Client: I have an antibody Fv designed against a bacterial GIY-YIG nuclease family protein.

The target is: MRRHRYFVYILSNKYDTTLYIGFTNDLRRRLTEHREKLSEFSSKYRLTKLVYFEEHQYVLNARQRERTLKHWNREWKDKLVSDVNPDWRDLSDQIPLD

The starting design is: VH: QVQLQESGPGLVKPSETLSLTCTVSGFSPIIDLQHWVRQAPGKGLEWLGVINQEDSFSYNTPFTSRLTISVDTSKNQFSLKLSSVTAADTAVYYCARMAKGEGLHWGQGTLVTVSS VL: EIVLTQSPDFQSVTPKEKVTITCRASQSVGSYLHWYQQKPDQSPKLLIKHTKKLQSGIPSRFSGSGSGTDFTLTINSLEAEDAATYYCQQQDYWRLTFGQGTKLEIK

In silico complex, binder last:
């Protein structure tokens, strides 16, 4: 059996004014899906920049983390991102291979 | 004023699992990255991986199949397990803390020798 | 992966001389370039964070500079106690990489 990988991630729009927090076991595919959903809403909802992600070994830990982050105020989310991604750049190039 | 102390067996047999613990004393901020780094005798520093108090982790690519880093937040302890060791894994192992992107603050290091 | 290459690997220097150690990154790095000093049989010690921010307790003869791919650590008037190996280190998101080290010895 292949080792399962679990990710909690944050997407932002171009201007970093709106954040989306999600959970997935396949971050590359999930990011592609977010970007492909733009066919109807792309100009209005540009939540496609990956500004943060973290990997968890266990699915329950990842799900709890996602729920916790969704309840954080914006200032706490901003600090989480800025501590490891101070330029708020797209991190697609950082996604682990496999 | 945070102190880091590595502990574990100094001798491990080939093919077995190297197991180390890092105990963190003093106040620990909510978002701290705990790194493991090793240094083979006479060689440079080699990053192994990182974990935070939320059990989020990242490993250096060569070690992804052999390395497990874990956290026990109730004891302020971080653990390293490296399976299937060989003589090439002989090194001083450091735990190191990075708070708020401020660079690493290092423990004393512990020598682990892999030998029959 | 970002590779850091230091120069020189080794330098034998006379006290009071100015010493410059370079660190070149394979890609542009952000503000997360740090310098460490490691004396024999000791743990590394943080000297400079974020390219140029000198840490508390570190003598002012140490300074850092650079941007993009090219960074330098300068010791303006070398003291005997500065004999050590020096490492640059970068952080790209969660991943760390280190330069191979520069060993300074006193003549």

How does it sit?

Consultant: Every structure and binding change I describe is a computed prediction, not an observation. Numbering is sequential along each chain, and binder residues carry a VH or VL label.

CDR-H2 lies along a target strand. VH Phe57 makes a backbone-to-backbone hydrogen bond with target Glu55 and rests against Glu55, His56 and Gln57. VH Ser56 hydrogen-bonds to target Glu54 and His56, while VH Asp55 and VH Glu54 reach the target's helical Asn61 and Arg65, respectively.

In CDR-L3, VL Tyr93 nestles among target Tyr52, Phe53, Val84, Asn85, Leu91 and Gln94, hydrogen-bonding to the Phe53 backbone. VL Trp94 leans on target Glu54 and Val84, and VL Asp92 forms a salt bridge with target Arg89. From CDR-L1, VL Tyr32 meets target Asp83 and Pro86.

Client: Is this binder improved by VH S56A?

Consultant: It appears so in the prediction, and this design becomes the current lead. Alanine gives up serine's hydrogen bonds to target Glu54 and His56 but stays against Glu54. Perhaps those bonds do not repay the cost of taking a hydroxyl out of water.

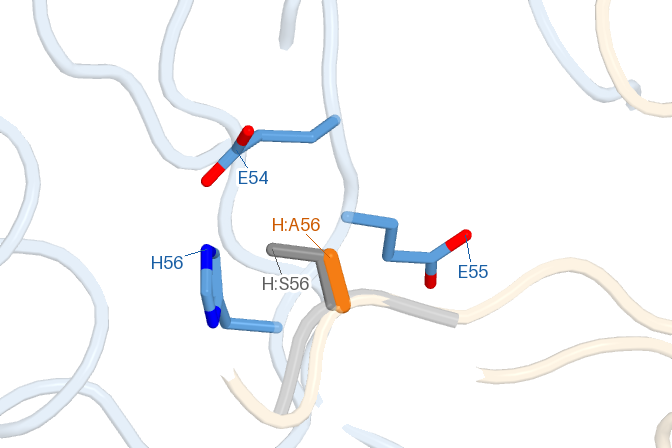
VH S56A beside target Glu54, Glu55 and His56, with the old side chain gray, the new one orange and target residues blue. Dashes in these pictures mark polar contacts in a single prediction; a bond that most other predictions lack is treated as absent in the text.

Client: Could VH A56N/VL Y93I boost binding?

Consultant: No, predicted binding falls sharply. The variant cannot be placed reliably, so its contacts are unknown. Asparagine may crowd target Glu54, and isoleucine lacks the ring and hydroxyl that tyrosine presents around target Phe53. Either mutation could be responsible.

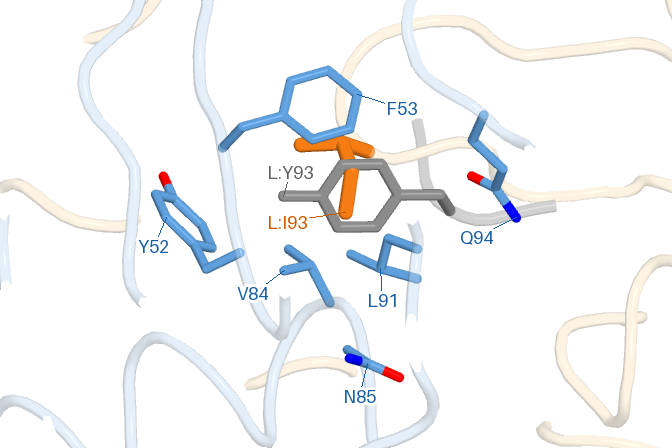
VL Y93I among target Tyr52, Phe53, Val84, Asn85, Leu91 and Gln94.

Client: Verdict on VH L33F/VL G30S?

Consultant: Predicted to be beneficial, and both join the current lead. In CDR-H1, leucine has no consistent contact, whereas phenylalanine reaches target Val84, a suitably hydrophobic partner. Neither glycine nor serine at VL 30, in CDR-L1, engages the target steadily. The ring is a plausible explanation, but neither mutation is tested alone.

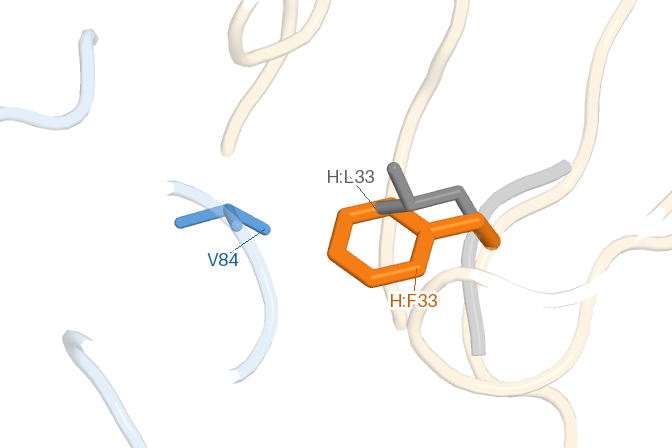
VH L33F beside target Val84.

Client: Would VH F57Q/VL W94H be considered affinity-maturing?

Consultant: No, predicted affinity erodes badly, and no dependable binding mode emerges. The phenylalanine along the target strand and the tryptophan against target Glu54 and Val84 both become smaller and more polar. Lost packing is a reasonable guess, though I cannot divide the blame.

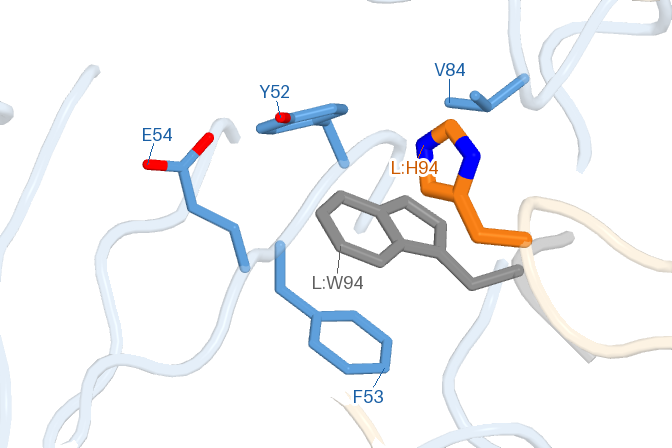
VL W94H, overlaid on the earlier pose, near target Tyr52, Phe53, Glu54 and Val84.

Client: What is the expected binding outcome of VL Y93G?

Consultant: Greatly diminished binding is expected, with no trustworthy placement. Glycine removes the whole side chain that spans target Tyr52, Phe53, Val84 and Leu91, and may also loosen CDR-L3. As a single mutation, this points directly to the tyrosine's importance.

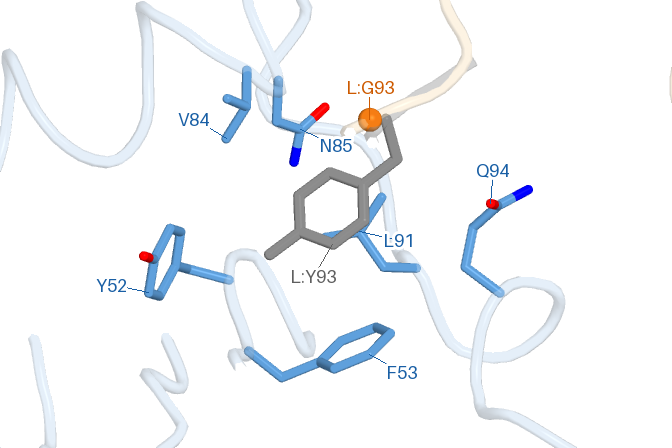
VL Y93G, overlaid on the earlier pose, among target Tyr52, Phe53, Val84, Asn85, Leu91 and Gln94.

Client: Is the binder improved by VH N52K?

Consultant: It appears not; predicted binding worsens greatly. This CDR-H2 asparagine has no lasting target contact, and the variant's placement is uncertain, so contacts do not explain the result. A long, charged lysine might disturb the loop.

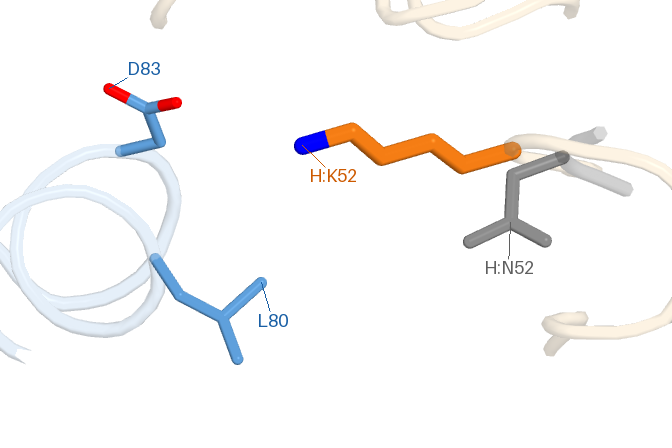
VH N52K near target Leu80 and Asp83.

Client: Could VH F57M strengthen binding?

Consultant: No, it is predicted to weaken binding severely, leaving no convincing complex. Methionine is hydrophobic but flexible, which suggests that the surface of target Glu55, His56 and Gln57 prefers a flat, rigid ring.

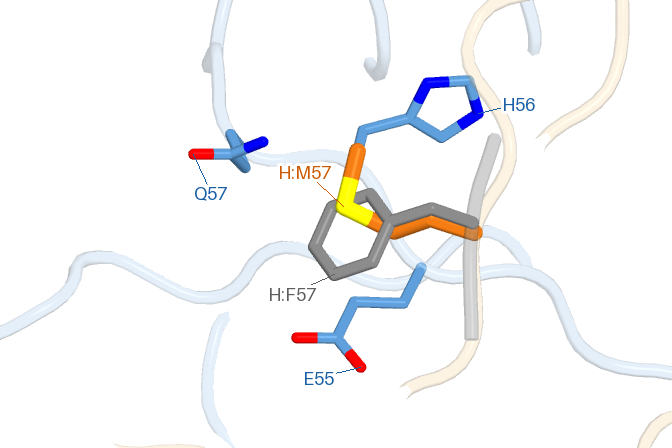
VH F57M beside target Glu55, His56 and Gln57.

Client: Verdict on VH E54S?

Consultant: Neutral in the prediction, so the current lead keeps glutamate. Serine still touches target Arg65 and adds a backbone hydrogen bond to target His56. A negative charge seems dispensable at this CDR-H2 position, despite the nearby arginine.

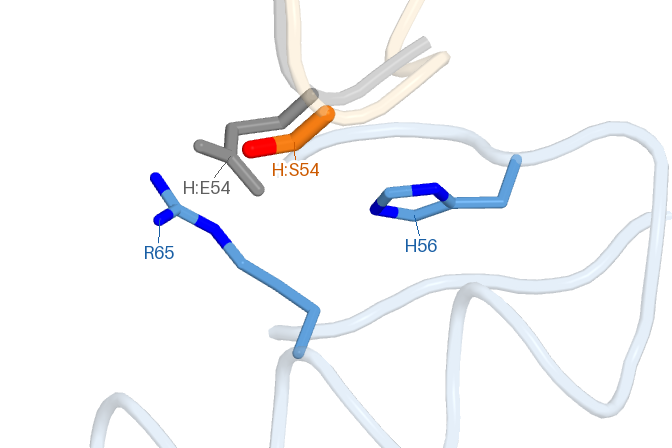
VH E54S beside target His56 and Arg65.

Client: Would VH G101N/VL Y93V mature affinity?

Consultant: No, it erodes predicted affinity. In CDR-H3, asparagine gains a hydrogen bond to the target Asp83 backbone, where glycine has no steady contact. Valine, however, keeps only target Val84 and Leu91 of tyrosine's partners. VL Trp94 leaves target Val84 to touch Tyr52 and hydrogen-bond to the Phe53 backbone. It seems to fill in for the tyrosine, but the gains apparently fall short of the losses.

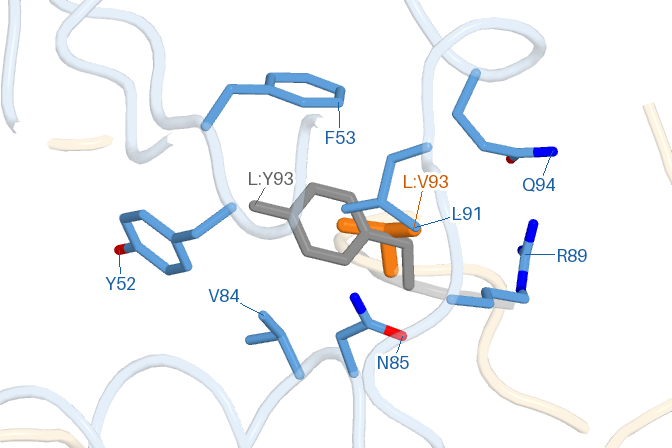
VL Y93V among target Tyr52, Phe53, Val84, Asn85, Arg89, Leu91 and Gln94.

Client: What should I expect from VH F57T?

Consultant: Much weaker predicted binding, without a reliable pose. Threonine generally suits strands, but it is presumably too short to cover target Glu55 through Gln57 as phenylalanine does.

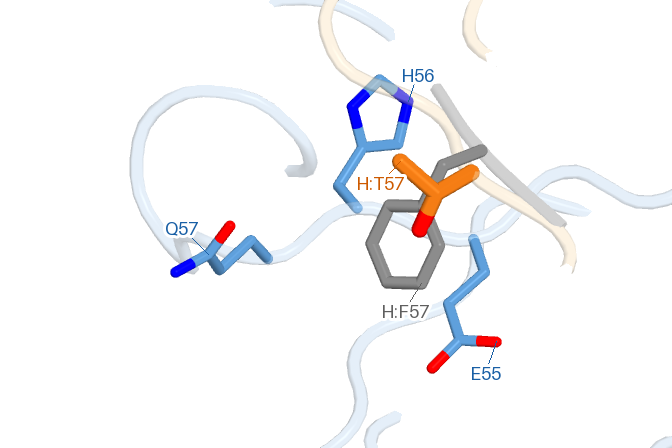
VH F57T, overlaid on the earlier pose, beside target Glu55, His56 and Gln57.

Client: Does VH K100Y improve the binder?

Consultant: It appears not; modelled binding is far worse, and the pose is uncertain. This CDR-H3 lysine lies against target Asp83, close to the like-charged target Lys79. Tyrosine would remove that repulsion, but its bulk, or the loss of positive charge beside the aspartate, may cost more.

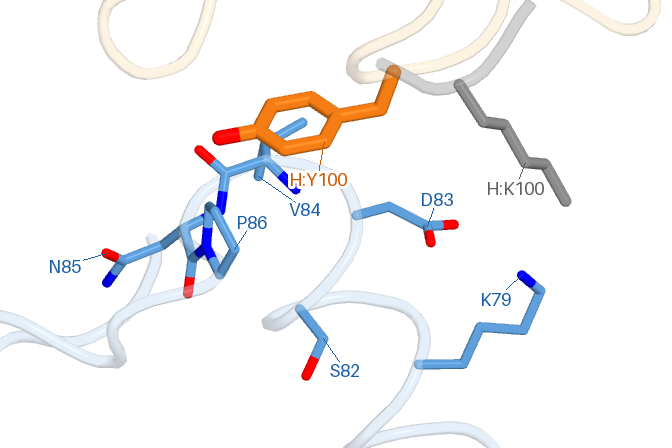
VH K100Y, overlaid on the earlier pose, near target Lys79, Ser82, Asp83, Val84, Asn85 and Pro86.

Client: Could VL W94Y/R95S boost binding?

Consultant: No, computed binding drops drastically, and the new contacts cannot be assigned. Tyrosine may cover target Glu54 and Val84 less well than tryptophan. VL Arg95 only grazes target Gln94 but might support CDR-L3. The two effects are inseparable here.

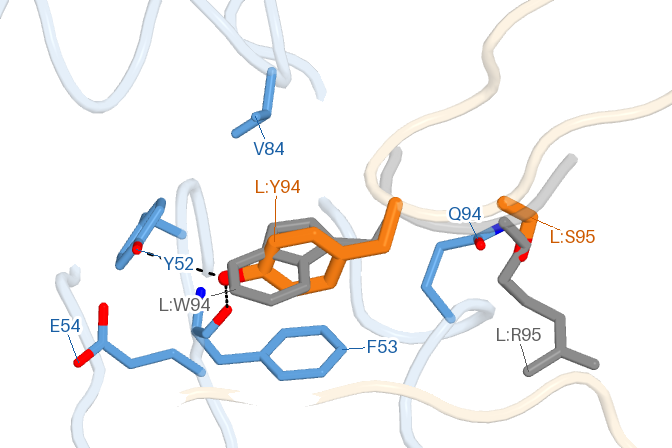
VL W94Y/R95S near target Tyr52, Phe53, Glu54, Val84 and Gln94.

Client: Verdict on VL R95Y?

Consultant: Predicted to be strongly detrimental, with no settled binding mode. Arginine's faint contact with target Gln94 does not explain so large a loss. It may help shape the loop, or tyrosine may simply not fit.

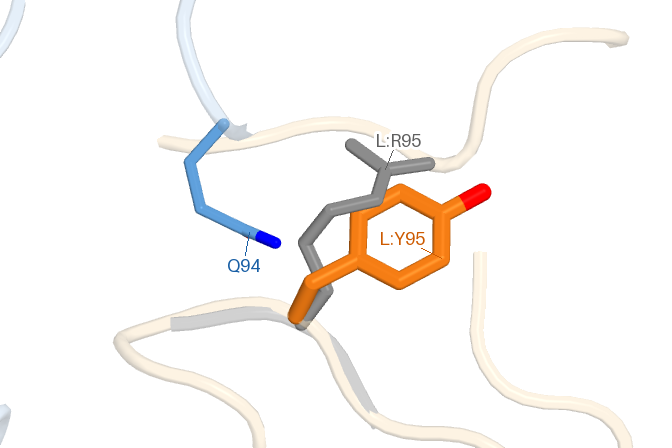
VL R95Y, overlaid on the earlier pose, near target Gln94.

Client: Would VH M98R count as affinity-maturing?

Consultant: Yes, it is predicted to mature affinity, and it joins the current lead. Methionine at this CDR-H3 position has no steady target partner, whereas arginine forms a salt bridge with target Asp83. VH Lys100 also no longer sits close to target Lys79. Better charge pairing probably accounts for the gain.

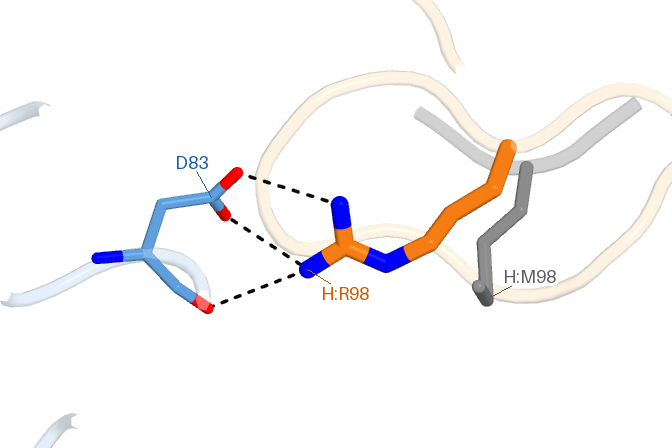
VH M98R beside target Asp83.

Client: What is the expected outcome of VH F57N?

Consultant: A steep drop in predicted binding, with no credible placement. Asparagine could in principle keep the backbone bond to target Glu55, but its small polar amide is likely a poor substitute for the ring's packing.

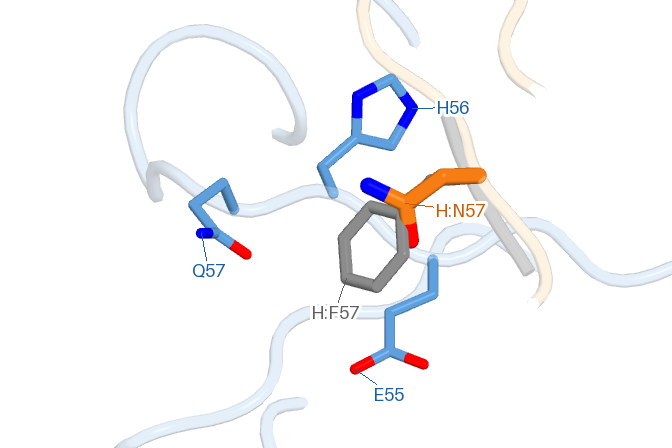
VH F57N, overlaid on the earlier pose, beside target Glu55, His56 and Gln57.

Client: Is the current lead, now carrying VH Arg98, improved by VH F57T?

Consultant: It appears not; predicted binding again worsens greatly, and the pose is unresolved. The added salt bridge apparently cannot make up for losing the ring along the target strand.

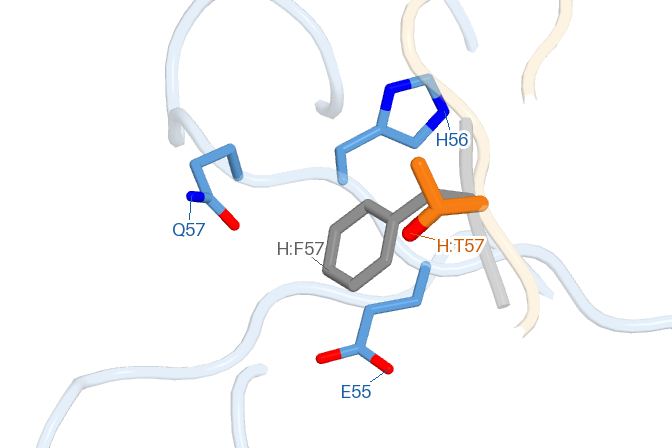
VH F57T, superimposed on the earlier pose, with target Glu55, His56 and Gln57.

Client: Could VH A56S/F57T boost binding?

Consultant: No, modelled binding suffers heavily, with no dependable complex. In the current lead, VH Ala56 rests against target Glu54 and His56. Restoring serine offers a hydroxyl to those residues but does not rescue the threonine, which is already damaging alone.

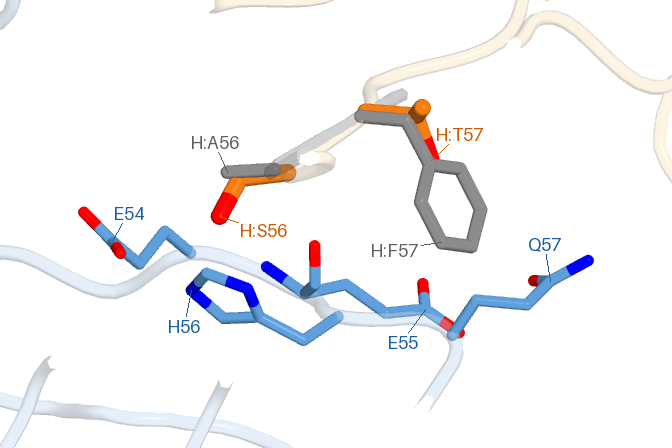
VH A56S/F57T, overlaid on the earlier pose, beside target Glu54, Glu55, His56 and Gln57.

Client: Which design comes out best overall?

Consultant: The one carrying VH S56A/L33F/M98R and VL G30S. Its predicted binding is far better than the starting design's, and its interface is modelled with confidence.

Its sequence is: VH: QVQLQESGPGLVKPSETLSLTCTVSGFSPIIDFQHWVRQAPGKGLEWLGVINQEDAFSYNTPFTSRLTISVDTSKNQFSLKLSSVTAADTAVYYCARRAKGEGLHWGQGTLVTVSS VL: EIVLTQSPDFQSVTPKEKVTITCRASQSVSSYLHWYQQKPDQSPKLLIKHTKKLQSGIPSRFSGSGSGTDFTLTINSLEAEDAATYYCQQQDYWRLTFGQGTKLEIK

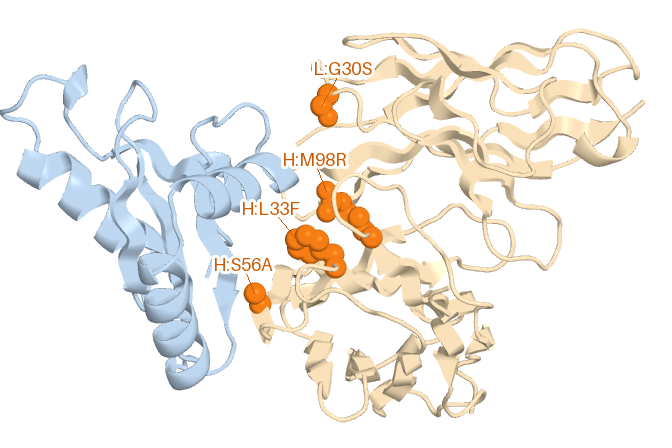
The whole final complex, with the target pale blue, the binder pale orange and side chains that differ from the start as orange spheres.

Client: So what does this target want from a binder?

Consultant: The predictions favor aromatic side chains on two adjoining surfaces. Along target Glu55 to Gln57, VH Phe57 combines backbone pairing with ring packing, and methionine, threonine and asparagine each fare far worse. Around target Phe53, Val84 and Leu91, VL Tyr93 supplies broad packing and a hydrogen bond. VL Trp94 and VH Phe33 also cover target Val84, though their evidence comes from paired mutations.

Around these, the predictions favor complementary charges: VH Arg98 and VH Lys100 at target Asp83. VL Asp92 pairs with target Arg89, though it is never varied. At VH 56, a small alanine is preferred to serine, while VH 54 accepts either glutamate or serine.

They argue against shrinking the aromatic anchors, and against assuming that a residue with little target contact is free to change: lysine at VH 52 and tyrosine at VL 95 both carry large predicted penalties.